# Designing a minibinder against an Aeromicrobium thioesterase

The target is a thioesterase from Aeromicrobium sp. PE09-221, or possibly one domain of it. Its binding site combines a beta strand open to backbone pairing with a neighbouring helix and loops.

Target sequence: MPIPADHARWWSTTMPVWRTSVDVLGHMTAAHYAAIYEEVSMEFFSAITGQEDPSYVNAQTTIDYRREVLHRLSPIEIRVAITRMDDSSFEMTMVLLNREQSVCSMARNHYVAWDRFERGRRSLTASEYRALQEHLAIQQE

Starting binder, 64 residues: ERVRRFDLDFDREEFIAFADSLAFSFFRKNGGRVRVTFRRDPDSGTQTATIEVEDEKYIFINRR

This is the structural model for those sequences.
């Protein structure tokens, strides 16, 4: 999974690396990477759509581990963009950087718009589509 | 590239924890890049996890 060339322009959030999230060597454990990506994805959806619980099914998650996250290089920054979309689904890419702006990890989630009542795939609403499209990553040459 | 396939019978959360933990142990041991991909079939609920490290690919299928 290559590092996206335009990630410096993406929506972002920061958070501390907690002592409870690192081992005795000060290295963040696997469970906390997943927890961070889950929390950040919900924050992103809330920020761009105003929905606290949007009906999207995570059909696939990819995590790329590249460099240890160290407590002493707190805080971390997580940058988020939509890297692909169509009328009913989208791909979210997240890049995790330490204080020195080294890329430590990336995650890629494939979401499908879901109708909870009909229990099936649905199209994105016009409002949802516009919000996601505004955060579409720039394709590189 | 070597591909290895394994069938497992974990509960849903235990399967995810196992595969993520294994991928992370490869990451720490090898000092290189590791990728783990989790999929869930929306119809059957069957979970698959794929770990890619160096020239190897591990595929786990949860039959539960």
């Amino acid at each position: 999974m290559p590092i996206p060339a335009d990630h410096a322009r993406w929506w972002s959030t920061t958070m501390p690396v907690w002592r409870t999230s690192v081992d005795v060597l000060g290295h963040m454990t696997a469970a906390h990477y997943a927890a961070i990506y889950e929390e950040v994805s919900m924050e992103f959806f809330s920020a761009i759509t105003g929905q606290e619980d949007p009906s999207y099914v995570n059909a696939q998650t990819t995590i790329d581990y590249r460099r240890e996250v160290l407590h002493r290089l707190s805080p971390i920054e997580i940058r988020v963009a939509i890297t692909r979309m169509d009328d009913s689904s989208f791909e979210m890419t997240m890049v995790l950087l330490n204080r020195e702006q080294s890329v430590c990890s990336m995650a890629r989630n494939h979401y499908v718009a879901w109708d909870r009542f009909e229990r099936g795939r649905r199209s994105l609403t016009a409002s949802e589509y516009r919000a996601l499209q505004e955060h579409l990553a720039i394709q590189q040459e | 590239e070597r591909v290895r396939r394994f069938d497992l019978d974990f509960d849903r959360e235990e399967f995810i924890a196992f595969a993520d933990s294994l991928a992370f142990s490869f990451f720490r041991k090898n000092g290189g890049r590791v990728r783990v991909t989790f999929r869930r079939d929306p119809d059957s609920g069957t979970q698959t996890a794929t770990i890619e490290v160096e020239d190897e690919k591990y595929i786990f299928i949860n039959r539960r």

The binder's second strand pairs with target Ala59 to Tyr65, while its first helix presents Asp20, Phe24, Phe27 and Arg28. All structures and binding outcomes here are computed predictions, not measurements. Each variant changes the parent, meaning the best binder so far, and replaces it only if predicted to bind better.

## The helix face and the paired strand

What would you expect from p.Phe24His, p.Val36Ile and p.Pro42Leu together?

Prediction: Expect roughly unchanged binding. In the binder's helix, His24 loses target Thr29 and Tyr33 as a pair of partners, keeping only the former along with Ala30 and Tyr65. Strand residue Ile36 adds packing against target Ile63, and loop residue Leu42 reaches target Val57, Ala59 and Val112. Gains and losses may cancel.

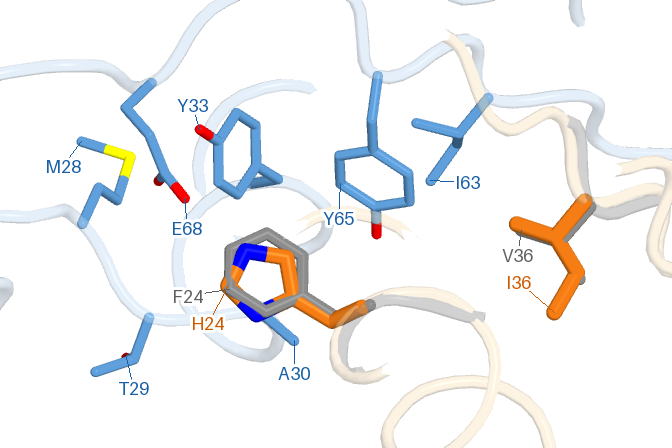
p.Phe24His and p.Val36Ile, with old side chains gray, new ones orange, and target residues including Tyr33, Ile63 and Tyr65 blue. Dashes in these pictures mark polar contacts in a single prediction; the text counts only contacts that most of the models share.

Does p.Phe24Met with p.Val34Tyr weaken the interaction?

Prediction: Yes, greatly. The parent's Phe24 nestles against target Thr29, Ala30, Tyr33 and Tyr65, and its Val34 pairs with the Tyr65 backbone. The variant cannot be placed reliably on the target, so contacts cannot explain the loss.

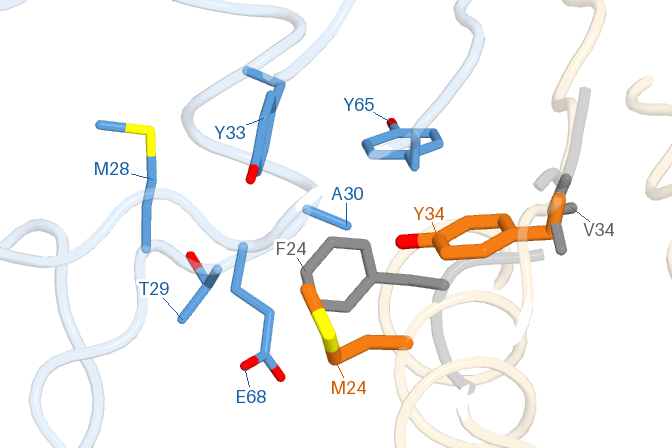
p.Phe24Met and p.Val34Tyr beside target Ala30, Tyr33 and Tyr65.

Is the binder worse than its parent after p.Phe24Trp, p.Phe27Tyr and p.Arg40Ile?

Prediction: Yes, it binds far worse. The parent's Phe27 lies along target Tyr65 to Glu68, and its Arg40 pairs with target Ala59. Enlarging both helix rings may crowd the interface, but no dependable bound structure emerges to show this.

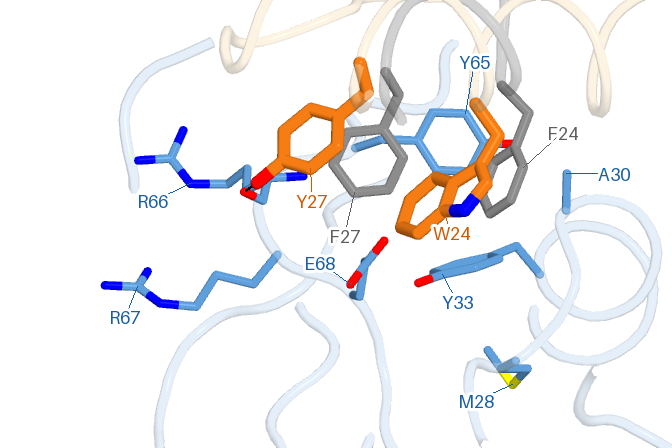
p.Phe24Trp and p.Phe27Tyr near target Tyr33, Tyr65 and Arg67.

Would p.Phe24Trp with p.Val36Leu count as affinity maturation?

Prediction: No, affinity erodes sharply. Binder Trp24 loses target Tyr33 and Tyr65, and binder Asp20 and Arg28 each lose a hydrogen bond, while Leu36 keeps its strand pairing. The bulky indole may fit poorly.

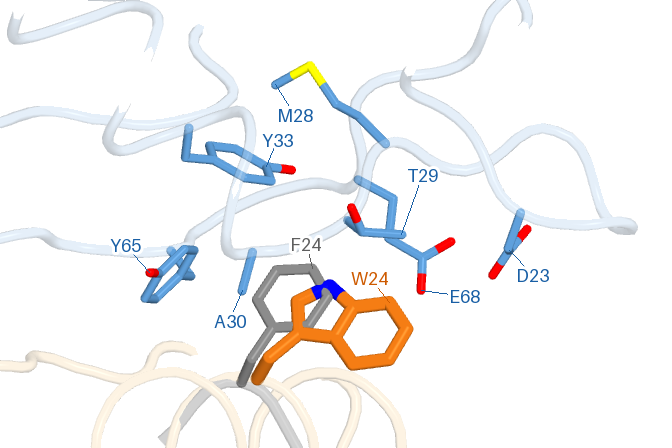
p.Phe24Trp among target Thr29, Ala30, Tyr33 and Tyr65.

How is binding affected by p.Asp20Glu, p.Phe27His and p.Arg39Gln?

Prediction: Negatively. The binder's longer Glu20 gives up the hydrogen bond to target Tyr65, and its His27 no longer reaches target Glu68. Binder Gln39 preserves the contacts with target Gln60, making the helix changes the likelier cause.

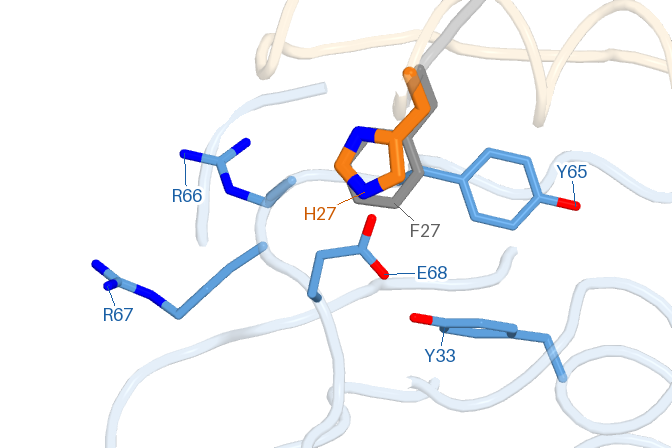
p.Phe27His alongside target Tyr65, Arg66, Arg67 and Glu68.

In which direction do p.Phe24Tyr and p.Arg28Lys push binding?

Prediction: Downward. Binder Tyr24 gains hydrogen bonds to target Met28 and Glu68. However, the parent's Arg28 forms salt bridges with target Asp23 and Glu68 and bonds to the His27 and Met28 backbone, whereas lysine keeps only Asp23. A single amine probably cannot replace arginine's branched guanidinium.

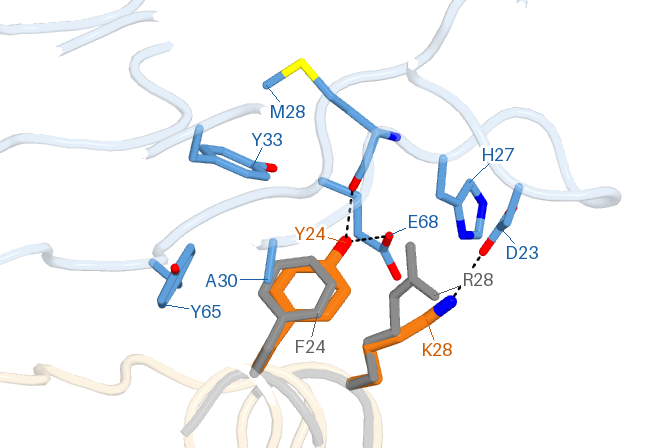
p.Phe24Tyr and p.Arg28Lys with target Asp23, Met28 and Glu68.

What would you expect if the binder's strand carried p.Arg35Tyr and p.Arg40Trp?

Prediction: Weaker binding is likely. Binder Tyr35 trades target Thr62 for Asp64 and adds a hydrogen bond to the Met1 backbone. Binder Trp40 still pairs with target Ala59. These contacts do not explain the decline.

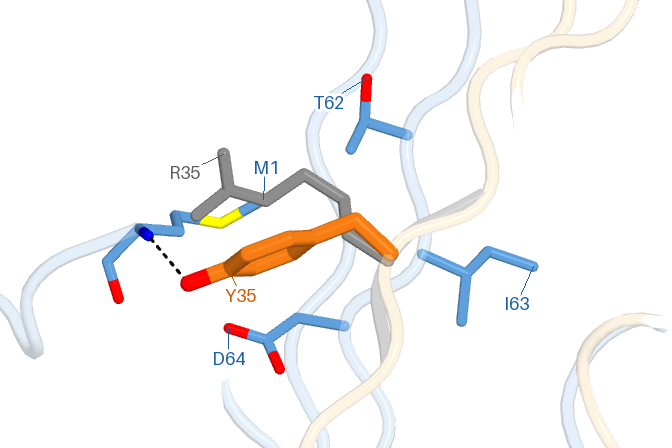
p.Arg35Tyr beside target Met1, Thr62 and Asp64.

Do p.Phe24Leu and p.Phe27Trp weaken the interaction?

Prediction: Yes, severely. Both residues keep their packing partners, and binder Trp27 adds a hydrogen bond to the target Tyr65 backbone. Binder Val34 loses its own bond to that backbone, suggesting that the larger ring disturbs strand pairing.

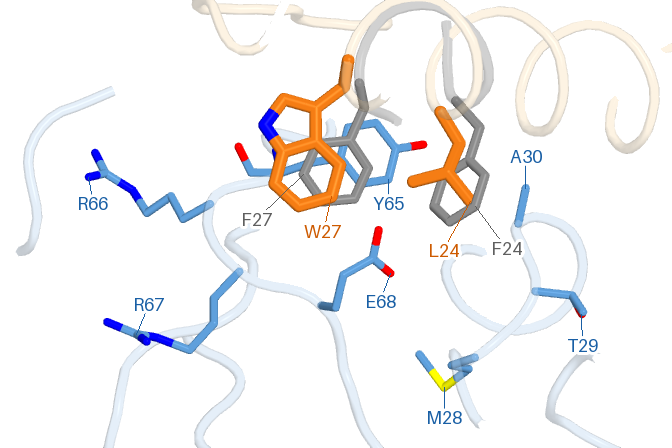
p.Phe24Leu and p.Phe27Trp near target Ala30, Tyr65 and Arg66.

Is the binder worse after p.Asp20Ile, p.Phe27His and p.Arg28Lys?

Prediction: Yes, it binds worse. Binder Ile20 exchanges the hydrogen bond to target Tyr65 for contact with Ala30. Binder His27 retains the old ring's partners, but Lys28 again holds only target Asp23, a plausible source of the loss.

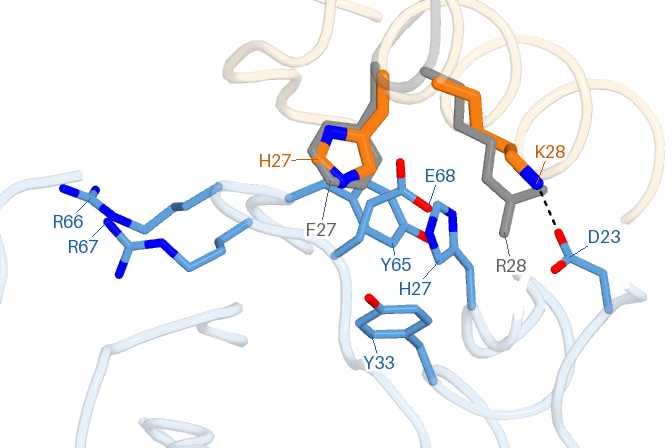
p.Phe27His and p.Arg28Lys with target Asp23, Tyr65 and Glu68.

## The helix, the connecting loop and the strand

Would p.Phe24Ile with p.Arg33Asn mature affinity?

Prediction: No, it erodes affinity. Binder Ile24 loses target Thr29. In the binder's loop, Asn33 removes a positive charge beside target Arg66 but only grazes that residue, so lost packing may outweigh any relief from repulsion.

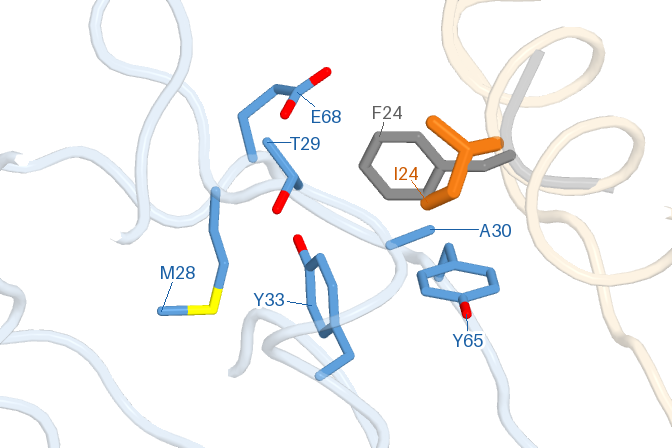
p.Phe24Ile among target Thr29, Ala30, Tyr33 and Tyr65.

How do p.Phe27Leu, p.Arg28His and p.Arg40Lys affect binding?

Prediction: Very negatively. Binder Leu27 retains only target Tyr65. Binder His28 hydrogen-bonds to target Glu68 but forms neither salt bridge, and binder Lys40 no longer pairs with target Ala59. The binder's Phe24 also loses both target tyrosines, suggesting a shifted helix.

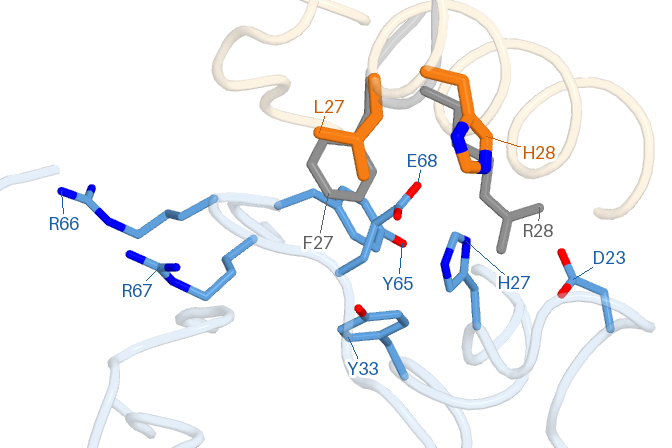
p.Phe27Leu and p.Arg28His near target Asp23, Tyr65 and Glu68.

Which way do p.Phe27Val, p.Arg33Phe and p.Phe38Ala push binding?

Prediction: Steeply downward. Binder Phe33 still rests against target Arg66, and binder Ala38 still pairs with target Thr61. The small Val27, however, merely brushes target Tyr65, and the binder's helix loses two hydrogen bonds. The missing ring may have helped seat it.

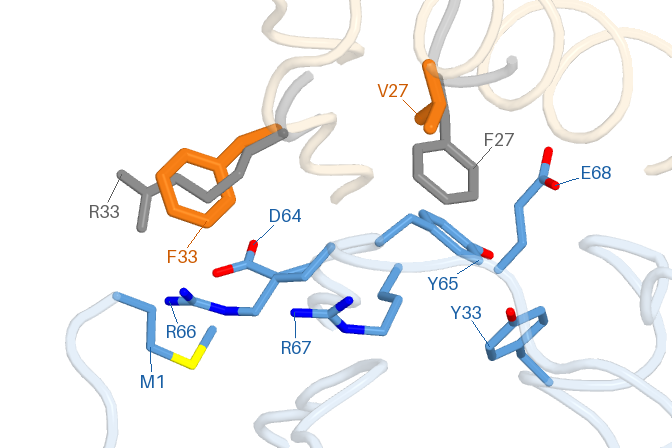
p.Phe27Val and p.Arg33Phe beside target Tyr65, Arg66 and Glu68.

What would you expect from p.Asp20Tyr with p.Phe38Leu?

Prediction: Expect stronger binding. Binder Tyr20 replaces the hydrogen bond to target Tyr65 with packing against Ala34 and Ile63, and binder Val36 now meets Ile63 too. Binder Leu38 keeps pairing with target Thr61. Covering this nonpolar patch plausibly helps, though neither change is tested alone. Both carry forward in the new parent.

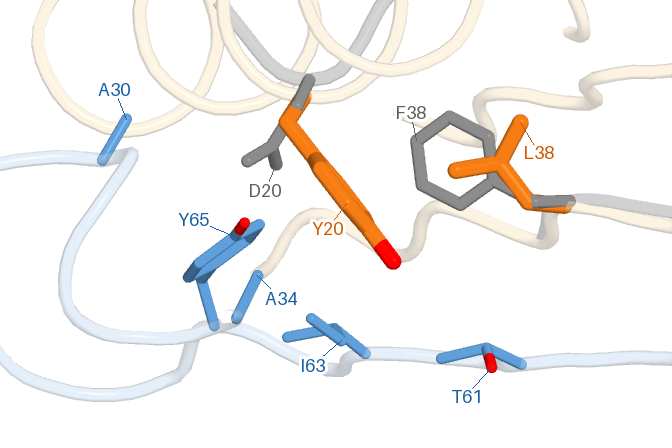
p.Asp20Tyr and p.Phe38Leu with target Ala34, Thr61 and Ile63.

Do p.Ile16Ala, p.Ser21Glu and p.Pro42Leu weaken the interaction?

Prediction: No, it tightens. In the binder's helix, position 16 has no lasting contact before or after, and Glu21 only skims target Ala30 and Ala31. Where this parent's Pro42 touches target Trp114, Leu42 settles against hydrophobic Val57, Ala59 and Val112. That may help, although the same leucine brings no net gain in the first variant's different setting. All three changes enter the new parent.

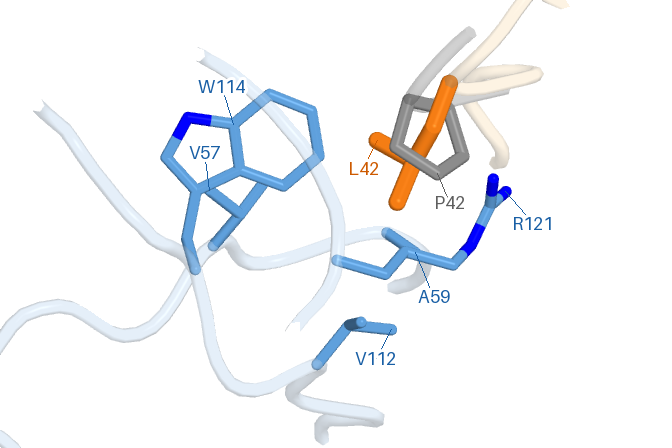
p.Pro42Leu among target Val57, Ala59, Val112 and Trp114.

## The strand's side chains and their neighbours

Is the binder worse than this parent after p.Tyr20Ile, p.Phe24Met and p.Val36Gln?

Prediction: Yes, it binds worse. Binder Ile20 touches target Ala30 instead of Ala34 and Ile63, and binder Met24 loses target Thr29. The polar Gln36 keeps its backbone bond but sheds packing against target Ile63 and Tyr65. Reduced nonpolar contact is a likely cause.

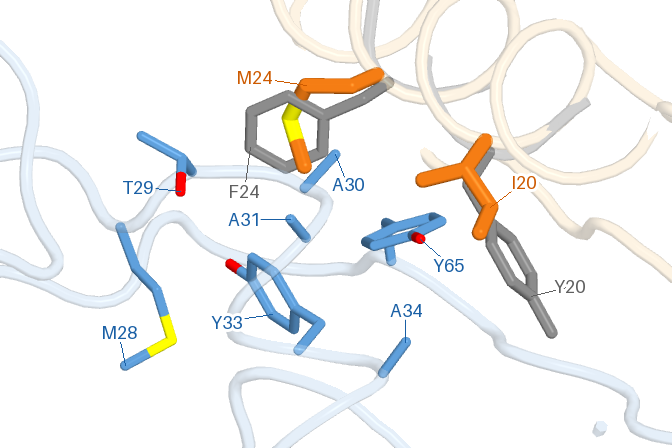
p.Tyr20Ile and p.Phe24Met near target Thr29, Ala30 and Ala34.

Would p.Arg28Asn, p.Val34Trp and p.Val36Ser be affinity-maturing changes?

Prediction: No, affinity falls sharply. Binder Asn28 loses both salt bridges, and binder Ser36 loses its packing against target Ile63 and Tyr65. The binder's backbone bonds at Trp34 and Ser36 persist, suggesting that pairing alone is insufficient.

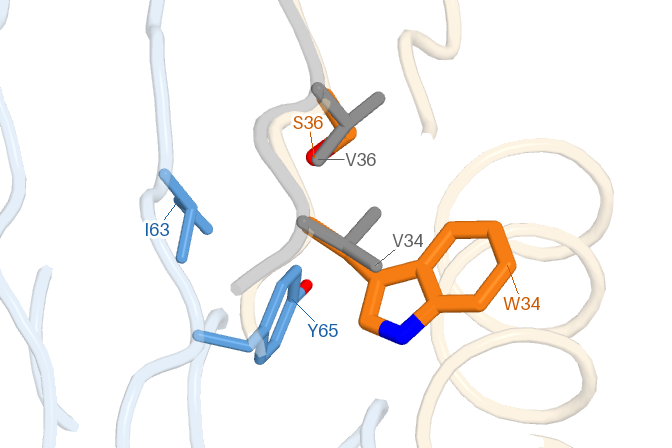
p.Val34Trp and p.Val36Ser opposite target Ile63 and Tyr65.

How is binding affected by p.Arg4Phe and p.Val36Ile?

Prediction: Hardly at all. Position 4, on the binder's first strand, makes no stable target contact either way. Binder Ile36, branched and nonpolar like valine, keeps the same contacts with target Ile63 and Tyr65.

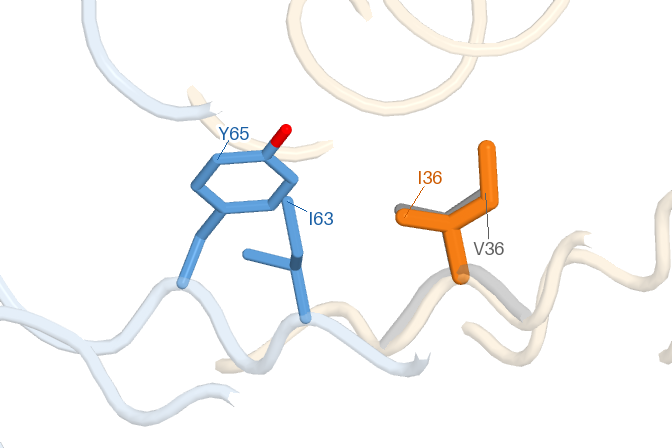
p.Val36Ile beside target Ile63 and Tyr65.

In which direction do p.Asp11Thr and p.Arg40Val push binding?

Prediction: It stays about where it is. Binder loop position 11 has no persistent target contact, and Val40 keeps the backbone bond to target Ala59, which does not directly involve the side chain.

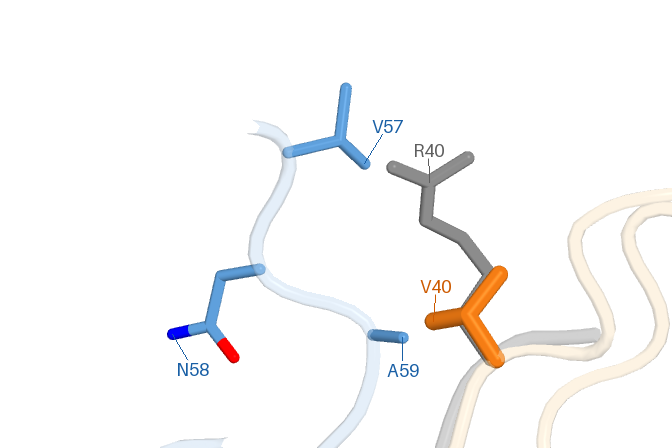
p.Arg40Val opposite target Val57, Asn58 and Ala59.

What would you expect from p.Phe24His with p.Arg33Glu?

Prediction: Expect roughly unchanged binding. Binder His24 loses target Thr29. This parent's Arg33 forms a salt bridge with target Asp64 but sits near the like-charged Arg66, whereas binder Glu33 bridges to Arg66 instead. Exchanging one bridge for another may bring little net benefit.

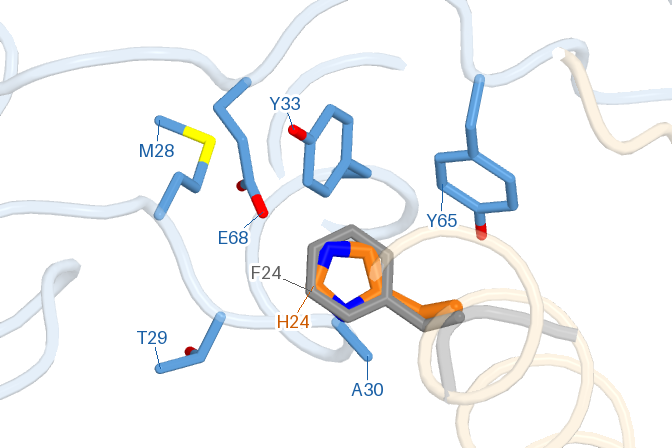
p.Phe24His among target Thr29, Ala30, Tyr33 and Tyr65.

## The whole interface

The best design carries p.Ile16Ala, p.Asp20Tyr, p.Ser21Glu, p.Phe38Leu and p.Pro42Leu. It is predicted to bind far better than the start, with a confidently modelled interface.

Final binder: ERVRRFDLDFDREEFAAFAYELAFSFFRKNGGRVRVTLRRDLDSGTQTATIEVEDEKYIFINRR

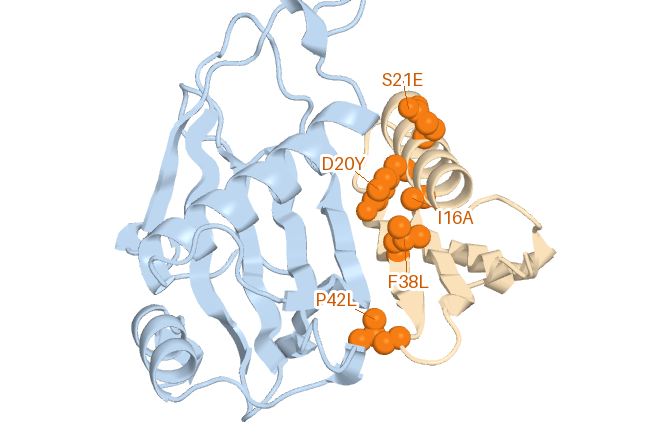
The final complex, with the target pale blue, the binder pale orange and side chains that differ from the start as orange spheres.

What does this target want from a binder? The predictions favor a strand whose positions 34, 36, 38 and 40 pair with target Tyr65, Ile63, Thr61 and Ala59, with valine or isoleucine at 36. On the binder's helix, they favor phenylalanine at 24 and 27 around target Tyr65, and arginine at 28 to engage target Asp23 and Glu68. Histidine at 24 appears tolerable, as do glutamate at 33 and valine at 40.

They also favor covering two nonpolar target patches: Ala34 and Ile63 with binder Tyr20, and Val57, Ala59 and Val112 with binder Leu42. Because the changes come in groups, each individual preference is an inference. On that basis, the predictions argue against tryptophan at binder position 24 or 27, smaller side chains at 27, replacing Arg28, bulky rings at 34 and polar side chains at 36.